How do we get a protein to hold on to a surface where greasy side chains and charges lie side by side? Covering leucine, isoleucine and phenylalanine is usually favorable, but the neighboring glutamates and lysines give up their water reluctantly unless they are offered a partner. That is the problem posed by our site, on a bacterial DUF5615 domain-containing protein.

Here is the target: MKLLADENIDKPIVARLRVDGHIVFYVAEIGPGLPDNKVIELSNKEEALLLTADKDFGELVFRQSLIMQGVILIRLAGLPSGYKAELVSKVIKEHI

Our starting binder is a nanobody of 112 residues: EVQLVESGGGLVQAGGSLRLSCVASGITSGLDLMAWYRQPPGNERDWVATILDDSLNYADSVKGRFTVSRDNAKNTLYLQMNSLEPEDTATYYCWDIREQIWGQGTLVTVSS

Predicted structure:
């Protein structure tokens, strides 16, 4: 599926999702510091599901239905990066 | 199939200018989500600039010196590099972000 990973998503998560065969647009690669309104525009234009670890941004997008494909809020504080990548991979596969 | 070919690299003295080209073939979605990256010798690839529709974003290290442009009629992305410094020595790559395709690169060497 198509995913847009916000700048606050760890690189190992992005790498794992690409290995799984997803198309991942990663904000850190596209333009560090891209404004939230541009992230929303890109997510809708590319028909991509938003991944973010920013609680306030994720809740705003969800509550106001700003992204047609939806949003996944990732809150995996304190876990090793490789384990986070494995968990996110499983969640995404189950939502297909 | 999308293919990207960079050109315009070479040897230039510090303070000089070069214009790199990235010619795209097989593109069906246009040049509206593209980036330039560079890989200094012995280092990882570093982000240089991105074009997203009409928006341009640049790494701090190149702001004011480098300019991205495109010519949709020629399916070509350009990187105009001015006031070049030895630290700009690298292989420069264009990247089609939507298709996830890299070009083969063009070498830029800036002598002091």
């Amino acid at each position: 599926m198509k995913l847009l990973a916000d700048e606050n998503i760890d690189k190992p998560i992005v790498a794992r999702l690409r290995v799984d065969g997803h198309i991942v647009f990663y904000v850190a690669e596209i333009g560090p510091g891209l404004p939230d309104n541009k992230v929303i525009e890109l997510s809708n234009k590319e028909e991509a599901l938003l991944l973010t670890a920013d609680k306030d941004f994720g809740e705003l997008v969800f509550r106001q239905s700003l992204i047609m494909q939806g949003v996944i809020l990732i809150r995996l504080a304190g876990l090793p990066s490789g384990y986070k990548a494995e968990l996110v991979s499983k969640v995404i596969k189950e939502h297909i | 199939e999308v293919q990207l070919v960079e050109s315009g690299g070479g040897l230039v003295q510090a303070g000089g200018s070069l214009r790199l080209s990235c010619v795209a073939s097989g593109i069906t979605s246009g040049l509206d989500l593209m980036a330039w990256y560079r890989q200094p010798p012995g280092n990882e690839r570093d982000w240089v600039a991105t074009i997203l529709d009409d928006s341009l974003n640049y790494a701090d290290s190149v702001k004011g010196r480098f300019t991205v442009s495109r010519d949709n009629a020629k399916n070509t992305l350009y990187l105009q590099m001015n006031s070049l410094e030895p630290e700009d020595t690298a292989t420069y790559y264009c990247w089609d972000i939507r298709e996830q395709i890299w070009g083969q690169g063009t070498l830029v060497t800036v002598s002091s």

Numbering runs sequentially along each chain and follows no antibody scheme. Every structure and binding effect here comes from computation, not measurement.

At the start, the binder's CDR1 loop sets Asp32 and Leu33 against the target helix carrying Leu42, Lys45 and Glu46. From CDR2, Thr50 meets target Ile30, and Asp53 pairs with target Lys45. CDR3 contributes Trp95, Ile97, Arg98 and Gln100, and the framework adds Tyr37 and Trp47. Each variant is built on the best design so far, which we call the baseline, and compared with it.

## Variant 1: Trp95Tyr

The sequence containing Trp95Tyr is predicted to bind the target far more loosely. In the baseline, this CDR3 tryptophan rests against target Glu29; with tyrosine, the binder cannot be placed reliably on the target. Both residues are aromatic, so perhaps the broader indole ring matters, either for covering Glu29 or for supporting the loop. We keep the tryptophan.

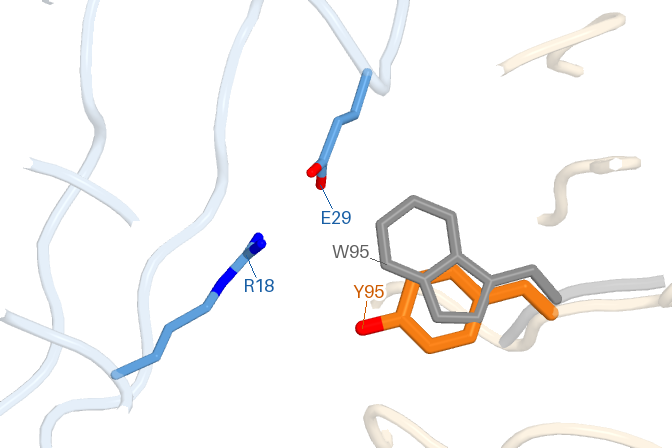
Trp95Tyr near target Arg18 and Glu29, with the old side chain gray, the new one orange and target residues blue. These views use one predicted model apiece and draw its polar contacts as dashes; the discussion ignores those that don't recur across predictions.

## Variant 2: Arg98Val

The model suggests that Arg98Val leaves affinity for the target much lower than before. Arg98, in CDR3, lies against target Glu46 and forms a salt bridge with it, though it also sits near the like charge of target Lys45. Valine gives no trustworthy complex. Losing the bridge and the long side chain probably outweighs any relief from repulsion, and the baseline stands.

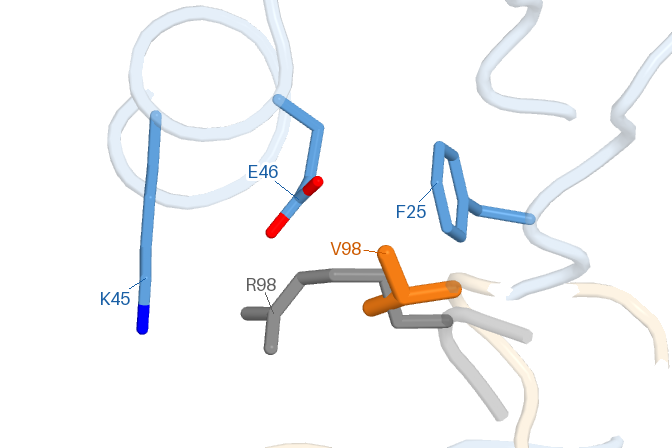
Arg98Val with target Phe25, Lys45 and Glu46.

## Variant 3: Leu52Met

Make the change Leu52Met, and the binder is now expected to bind more readily. Leucine at this CDR2 position only grazes target Leu34 and Leu42. Methionine settles against both and reaches target Lys38 too, plausibly because an unbranched, flexible chain can follow this surface. We carry Met52 forward.

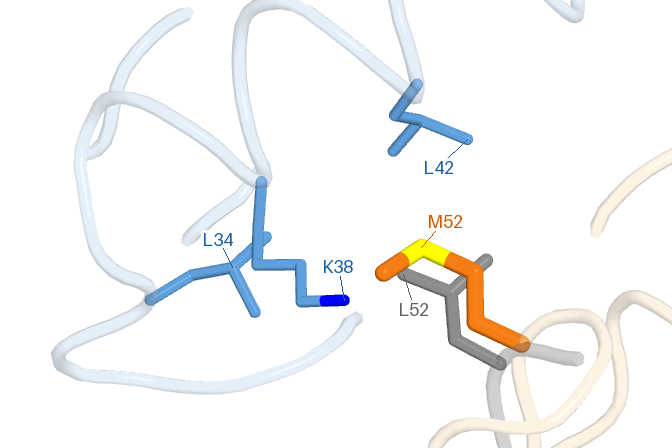
Leu52Met beside target Leu34, Lys38 and Leu42.

## Variant 4: Leu33Ile + Thr50Lys

If we introduce Leu33Ile + Thr50Lys, what we see is far looser predicted binding. Binder Leu33 normally leans on target Leu42 and Glu46, while Thr50 touches target Ile30 and hydrogen-bonds to its backbone. The variant has no dependable arrangement to inspect. Lysine may be too long for that close contact, or isoleucine's branching may fit poorly; we cannot separate the two, and keep neither.

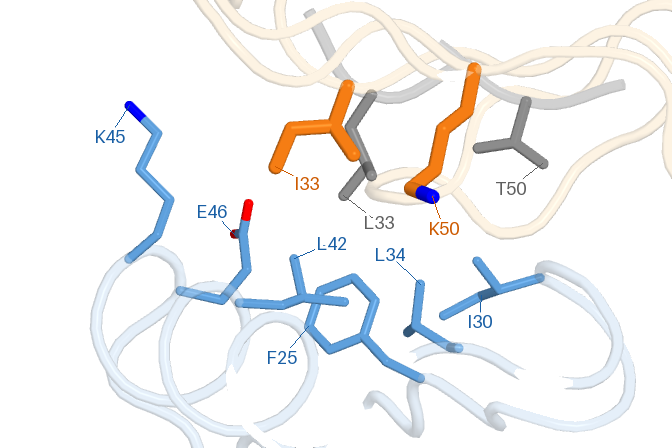
Leu33Ile + Thr50Lys amid target residues including Ile30, Leu42 and Glu46.

## Variant 5: Asp53Glu + Trp95His

Consider Asp53Glu + Trp95His. Relative to the baseline, the computed affinity is sharply lowered. Asp53 had a salt bridge to target Lys45 and Trp95 covered target Glu29, but where the new side chains sit is uncertain. Glutamate preserves the charge, whereas histidine shrinks the ring, as tyrosine did. That makes position 95 the likelier culprit, without clearing position 53. Both changes are dropped.

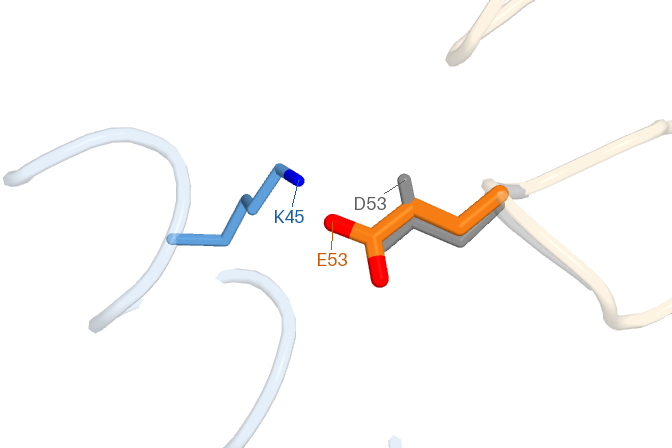
Asp53Glu near target Lys45, with the variant laid onto the earlier design's pose.

## Variant 6: Gln100Phe

The sequence containing Gln100Phe binds with about the same modelled tightness. In the current baseline, this CDR3 glutamine only brushes target Arg18, Val24 and Phe25. Phenylalanine makes fuller contact with Phe25, yet bringing the two rings together earns no clear advantage, and the contacts do not tell us why. Gln100 stays.

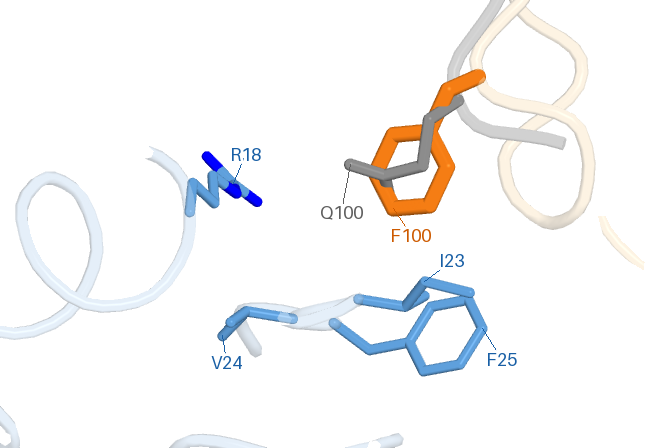
Gln100Phe with target Arg18, Ile23, Val24 and Phe25.

## Variant 7: Leu33Tyr

The model suggests that Leu33Tyr leaves affinity lower than before. The tyrosine still touches target Leu42 but trades Glu46 for Lys45. Elsewhere, binder Arg98 gains contact with target Lys45, binder Thr50 loses its packing against target Ile30, and binder Asp53 comes near the like charge of target Glu41. The larger ring seems to unsettle its surroundings, so we retain leucine.

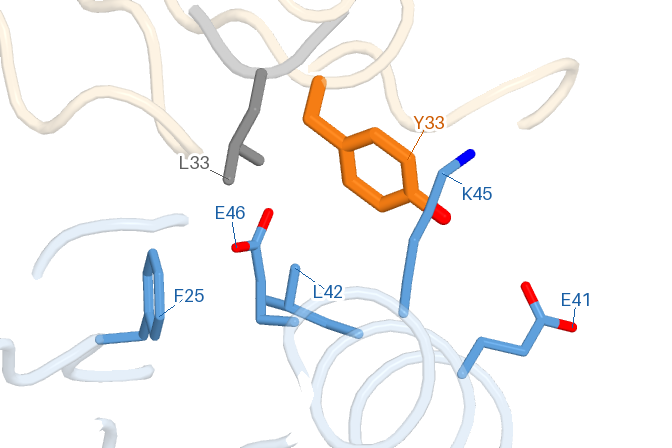
Leu33Tyr among target Phe25, Glu41, Leu42, Lys45 and Glu46.

## Variant 8: Leu33Gly + Ile97Asp

With Leu33Gly + Ile97Asp in place, the binder is predicted to bind far less readily, and no convincing complex emerges. Glycine removes the side chain that met target Leu42 and Glu46. Aspartate puts a charge where Ile97, in CDR3, lay on target Phe25 and Ile30, a nonpolar pair ill suited to replacing its water. Either change could be costly, and the baseline is unchanged.

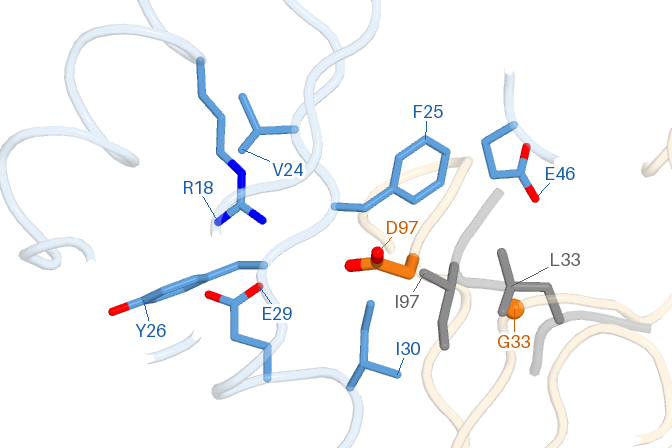
Leu33Gly + Ile97Asp with target residues including Phe25, Ile30 and Glu46.

## Variant 9: Met52Ile + Asn57Tyr

If we introduce Met52Ile + Asn57Tyr, we see tighter computed binding. Isoleucine keeps target Leu34 but gives up methionine's contacts with Lys38 and Leu42. Farther along CDR2, tyrosine lies against that same Leu34, which asparagine hardly reached. Better enclosure of this leucine might explain the gain, but we cannot credit either change alone. Both enter the baseline.

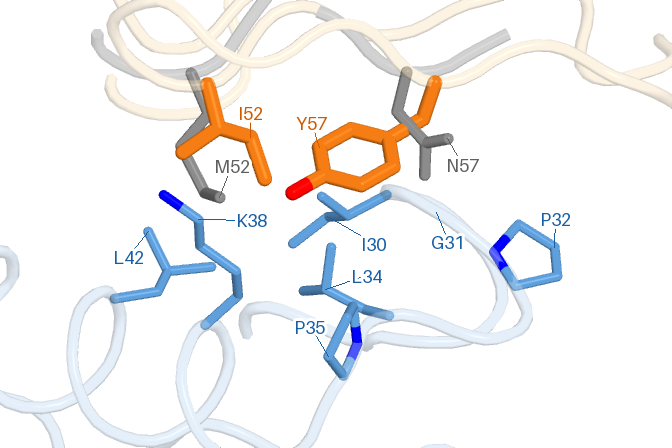
Met52Ile + Asn57Tyr with target residues including Ile30, Leu34, Lys38 and Leu42.

## Variant 10: Asp53Tyr

Consider Asp53Tyr. Relative to the baseline, the predicted affinity is raised. Aspartate offered a salt bridge to target Lys45; tyrosine spreads across Glu41, Leu42 and Lys45 on the target helix and hydrogen-bonds to Glu46. Binder Ile52 also picks up target Ile30. Meanwhile, target Lys45 loses both its bridge to binder Asp32 and its unfavorable closeness to binder Arg98.

Exposed salt bridges often yield little, because water competes for both partners. A ring that covers leucine and the carbon stems of charged residues, while offering a hydroxyl, is apparently worth more here. Tyr53 joins the baseline.

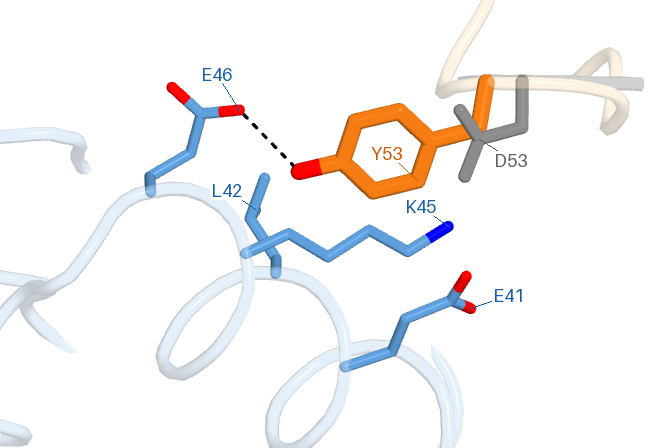
Asp53Tyr beside target Glu41, Leu42, Lys45 and Glu46.

## Variant 11: Leu33Asn

The sequence containing Leu33Asn is expected to bind much more loosely. Asparagine leaves target Leu42 and Glu46 for Phe25, and the binder shifts. Its Ile52 loses target Leu34, and its Tyr53 slides off target Glu41 and Leu42 toward Glu46. Since asparagine is close to leucine in size, we can infer that nonpolar character here helps hold the interface in register. Leu33 remains.

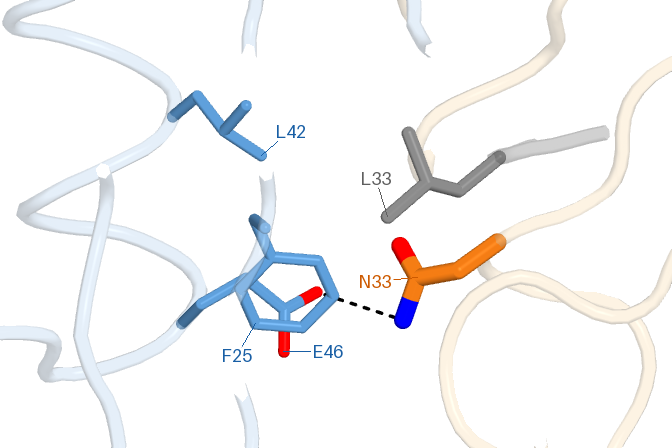
Leu33Asn with target Phe25, Leu42 and Glu46.

## Variant 12: Leu33Lys + Gln100Tyr

The model suggests that Leu33Lys + Gln100Tyr leaves affinity far lower, with no well-defined way of docking. Lysine brings a charge to the position that met target Leu42, and tyrosine replaces a glutamine that, in this baseline, hydrogen-bonds to the backbone of target Val24. The earlier single changes cast more suspicion on position 33, though this pair cannot settle it. We take neither.

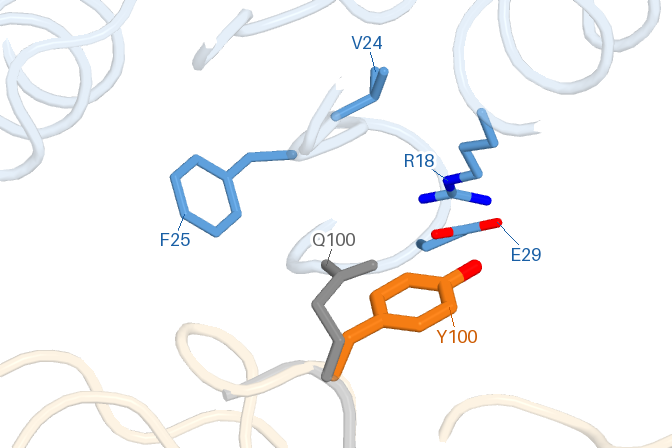
Gln100Tyr near target Arg18, Val24, Phe25 and Glu29, with the variant superimposed on the earlier design's pose.

## Variant 13: Arg98Trp + Gln100Glu

Put in Arg98Trp + Gln100Glu, and the modelled binder engages the target much less readily. Tryptophan cannot reproduce arginine's salt bridge to target Glu46. Glutamate lacks the amide of Gln100, which bonded to the backbone of target Val24. The new geometry is too uncertain to read, but a more negative CDR3 may suit the nearby target glutamates poorly. The baseline holds.

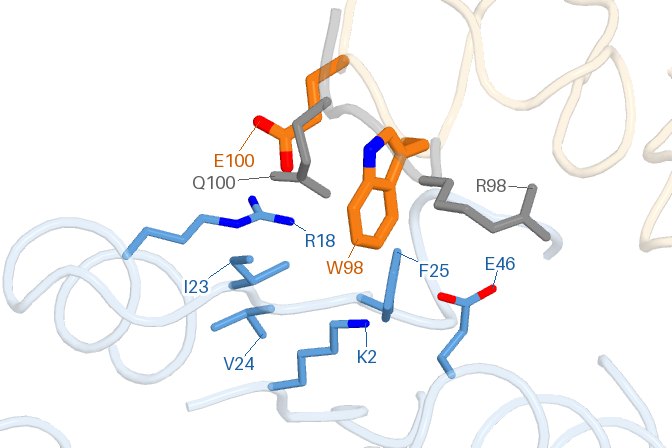
Arg98Trp + Gln100Glu with target residues including Val24, Phe25 and Glu46.

## Variant 14: Tyr57Phe

If we introduce Tyr57Phe, the prediction is essentially steady binding. Phenylalanine preserves the contact with target Leu34 and adds one with Lys38. Neither that addition nor the missing hydroxyl seems to count for much, and we stay with Tyr57.

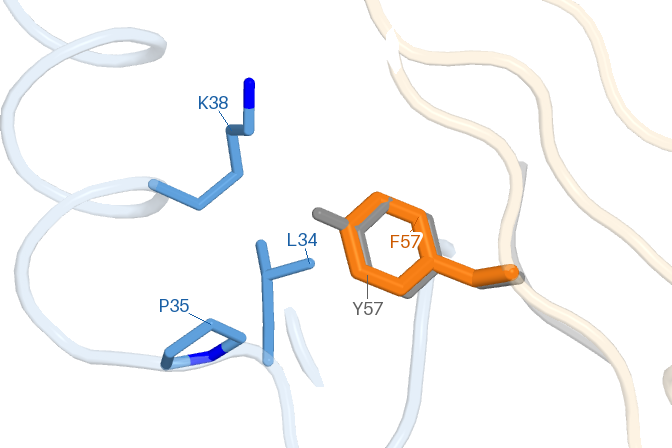
Tyr57Phe beside target Leu34, Pro35 and Lys38.

## Variant 15: Tyr53Val + Tyr57Asp

Consider Tyr53Val + Tyr57Asp. Against the baseline, computed affinity is greatly lowered. Valine reaches only target Lys45, giving up Glu41, Leu42 and the hydrogen bond to Glu46. Aspartate leaves target Leu34 and just skims Pro32. Binder Asp32 regains its bridge to target Lys45, evidently too little to compensate. This pair alone cannot tell us which ring is missed, and we keep both.

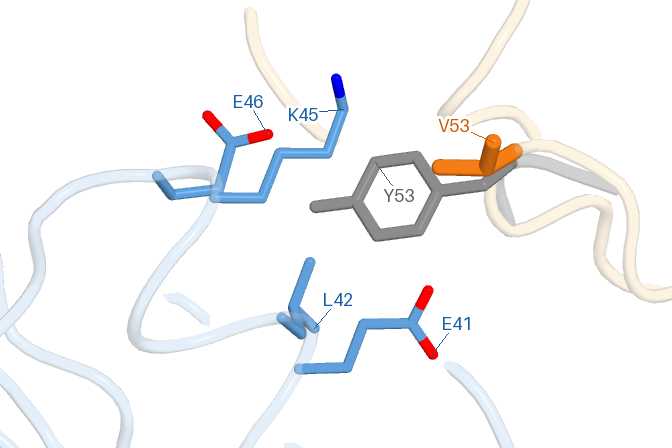
Tyr53Val with target Glu41, Leu42, Lys45 and Glu46.

## Variant 16: Tyr57Asp

The sequence containing only Tyr57Asp is predicted to bind about as tightly as the baseline. Packing against target Leu34 gives way to glancing contact with Gly31 and Pro32, at no clear cost. Now we can interpret the previous variant: its large loss points to Tyr53Val, at least alongside Asp57. With nothing gained, Tyr57 stays.

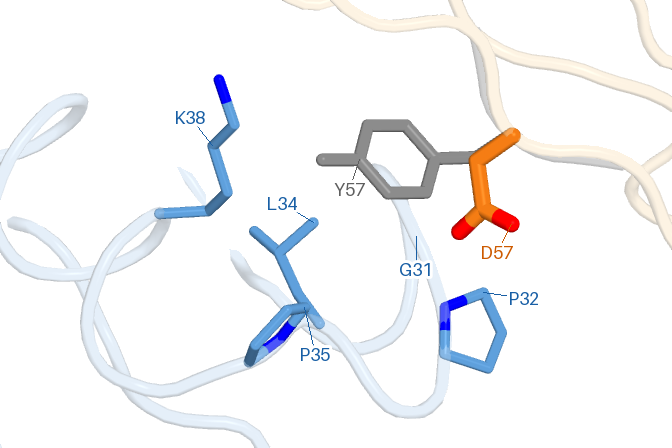
Tyr57Asp near target Gly31, Pro32, Leu34, Pro35 and Lys38.

## Variant 17: Tyr57Glu

The model suggests that Tyr57Glu leaves affinity roughly where it was. Glutamate, like tyrosine, rests on target Leu34, presumably through its carbon stem. Rings and acids thus fare alike here, which should make us wary of attributing the gain from Met52Ile + Asn57Tyr to the ring's packing. The baseline does not move.

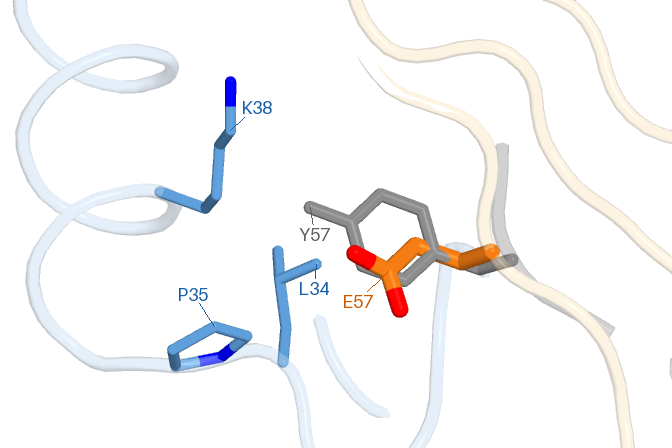
Tyr57Glu with target Leu34, Pro35 and Lys38.

## Variant 18: Tyr53Asp + Tyr57Asn

Apply Tyr53Asp + Tyr57Asn, restoring two starting residues, and the binder is expected to bind far less readily. Binder Asp53 and Asp32 both bridge to target Lys45 again, but the broad coverage of the helix is gone, and binder Arg98 is back near that lysine's charge. Asn57 scarcely reaches target Leu34. Given the tolerance at position 57, losing Tyr53 is the probable cause, although asparagine is not tested alone. Neither change is kept.

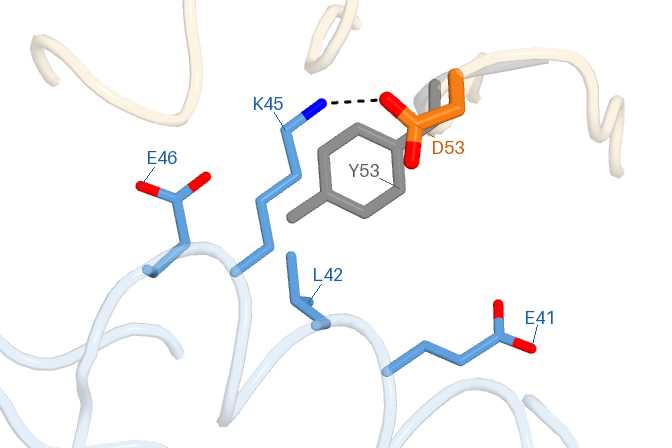
Tyr53Asp beside target Glu41, Leu42, Lys45 and Glu46.

## What this target wants

The best design overall carries Leu52Ile + Asp53Tyr + Asn57Tyr. It is predicted to bind far better than the starting nanobody, through a confidently modelled interface.

Here is its sequence: EVQLVESGGGLVQAGGSLRLSCVASGITSGLDLMAWYRQPPGNERDWVATIIYDSLYYADSVKGRFTVSRDNAKNTLYLQMNSLEPEDTATYYCWDIREQIWGQGTLVTVSS

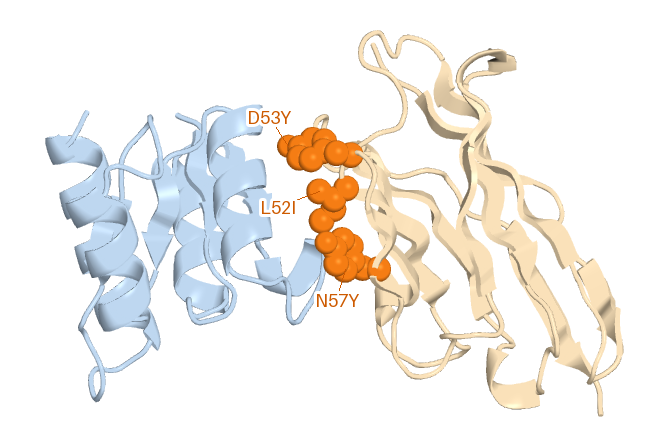
The whole final complex, target pale blue and binder pale orange, with the changed side chains Ile52, Tyr53 and Tyr57 as orange spheres.

The predictions favor covering the target's nonpolar surface while placing a few polar groups precisely. Against the helix bearing target Leu42 and Glu46, they favor tyrosine at binder position 53, for its broad ring and hydrogen bond; leucine at 33, nonpolar and moderate in size; and arginine at 98, to pair with Glu46. They also favor the large ring of Trp95 over target Glu29 and a hydrophobic residue at 52 against target Leu34.

Binder Thr50, bonded to the backbone of target Ile30, and binder Ile97, on target Phe25 and Ile30, look worth preserving, though neither is changed alone. There is more freedom at binder position 57, which accepts rings and acids, and some at 100, which accepts phenylalanine.

What the predictions discourage is a polar or bulky residue at 33, a smaller ring at 95, removing the arginine at 98, or a short side chain at 53, even one that offers a salt bridge to target Lys45.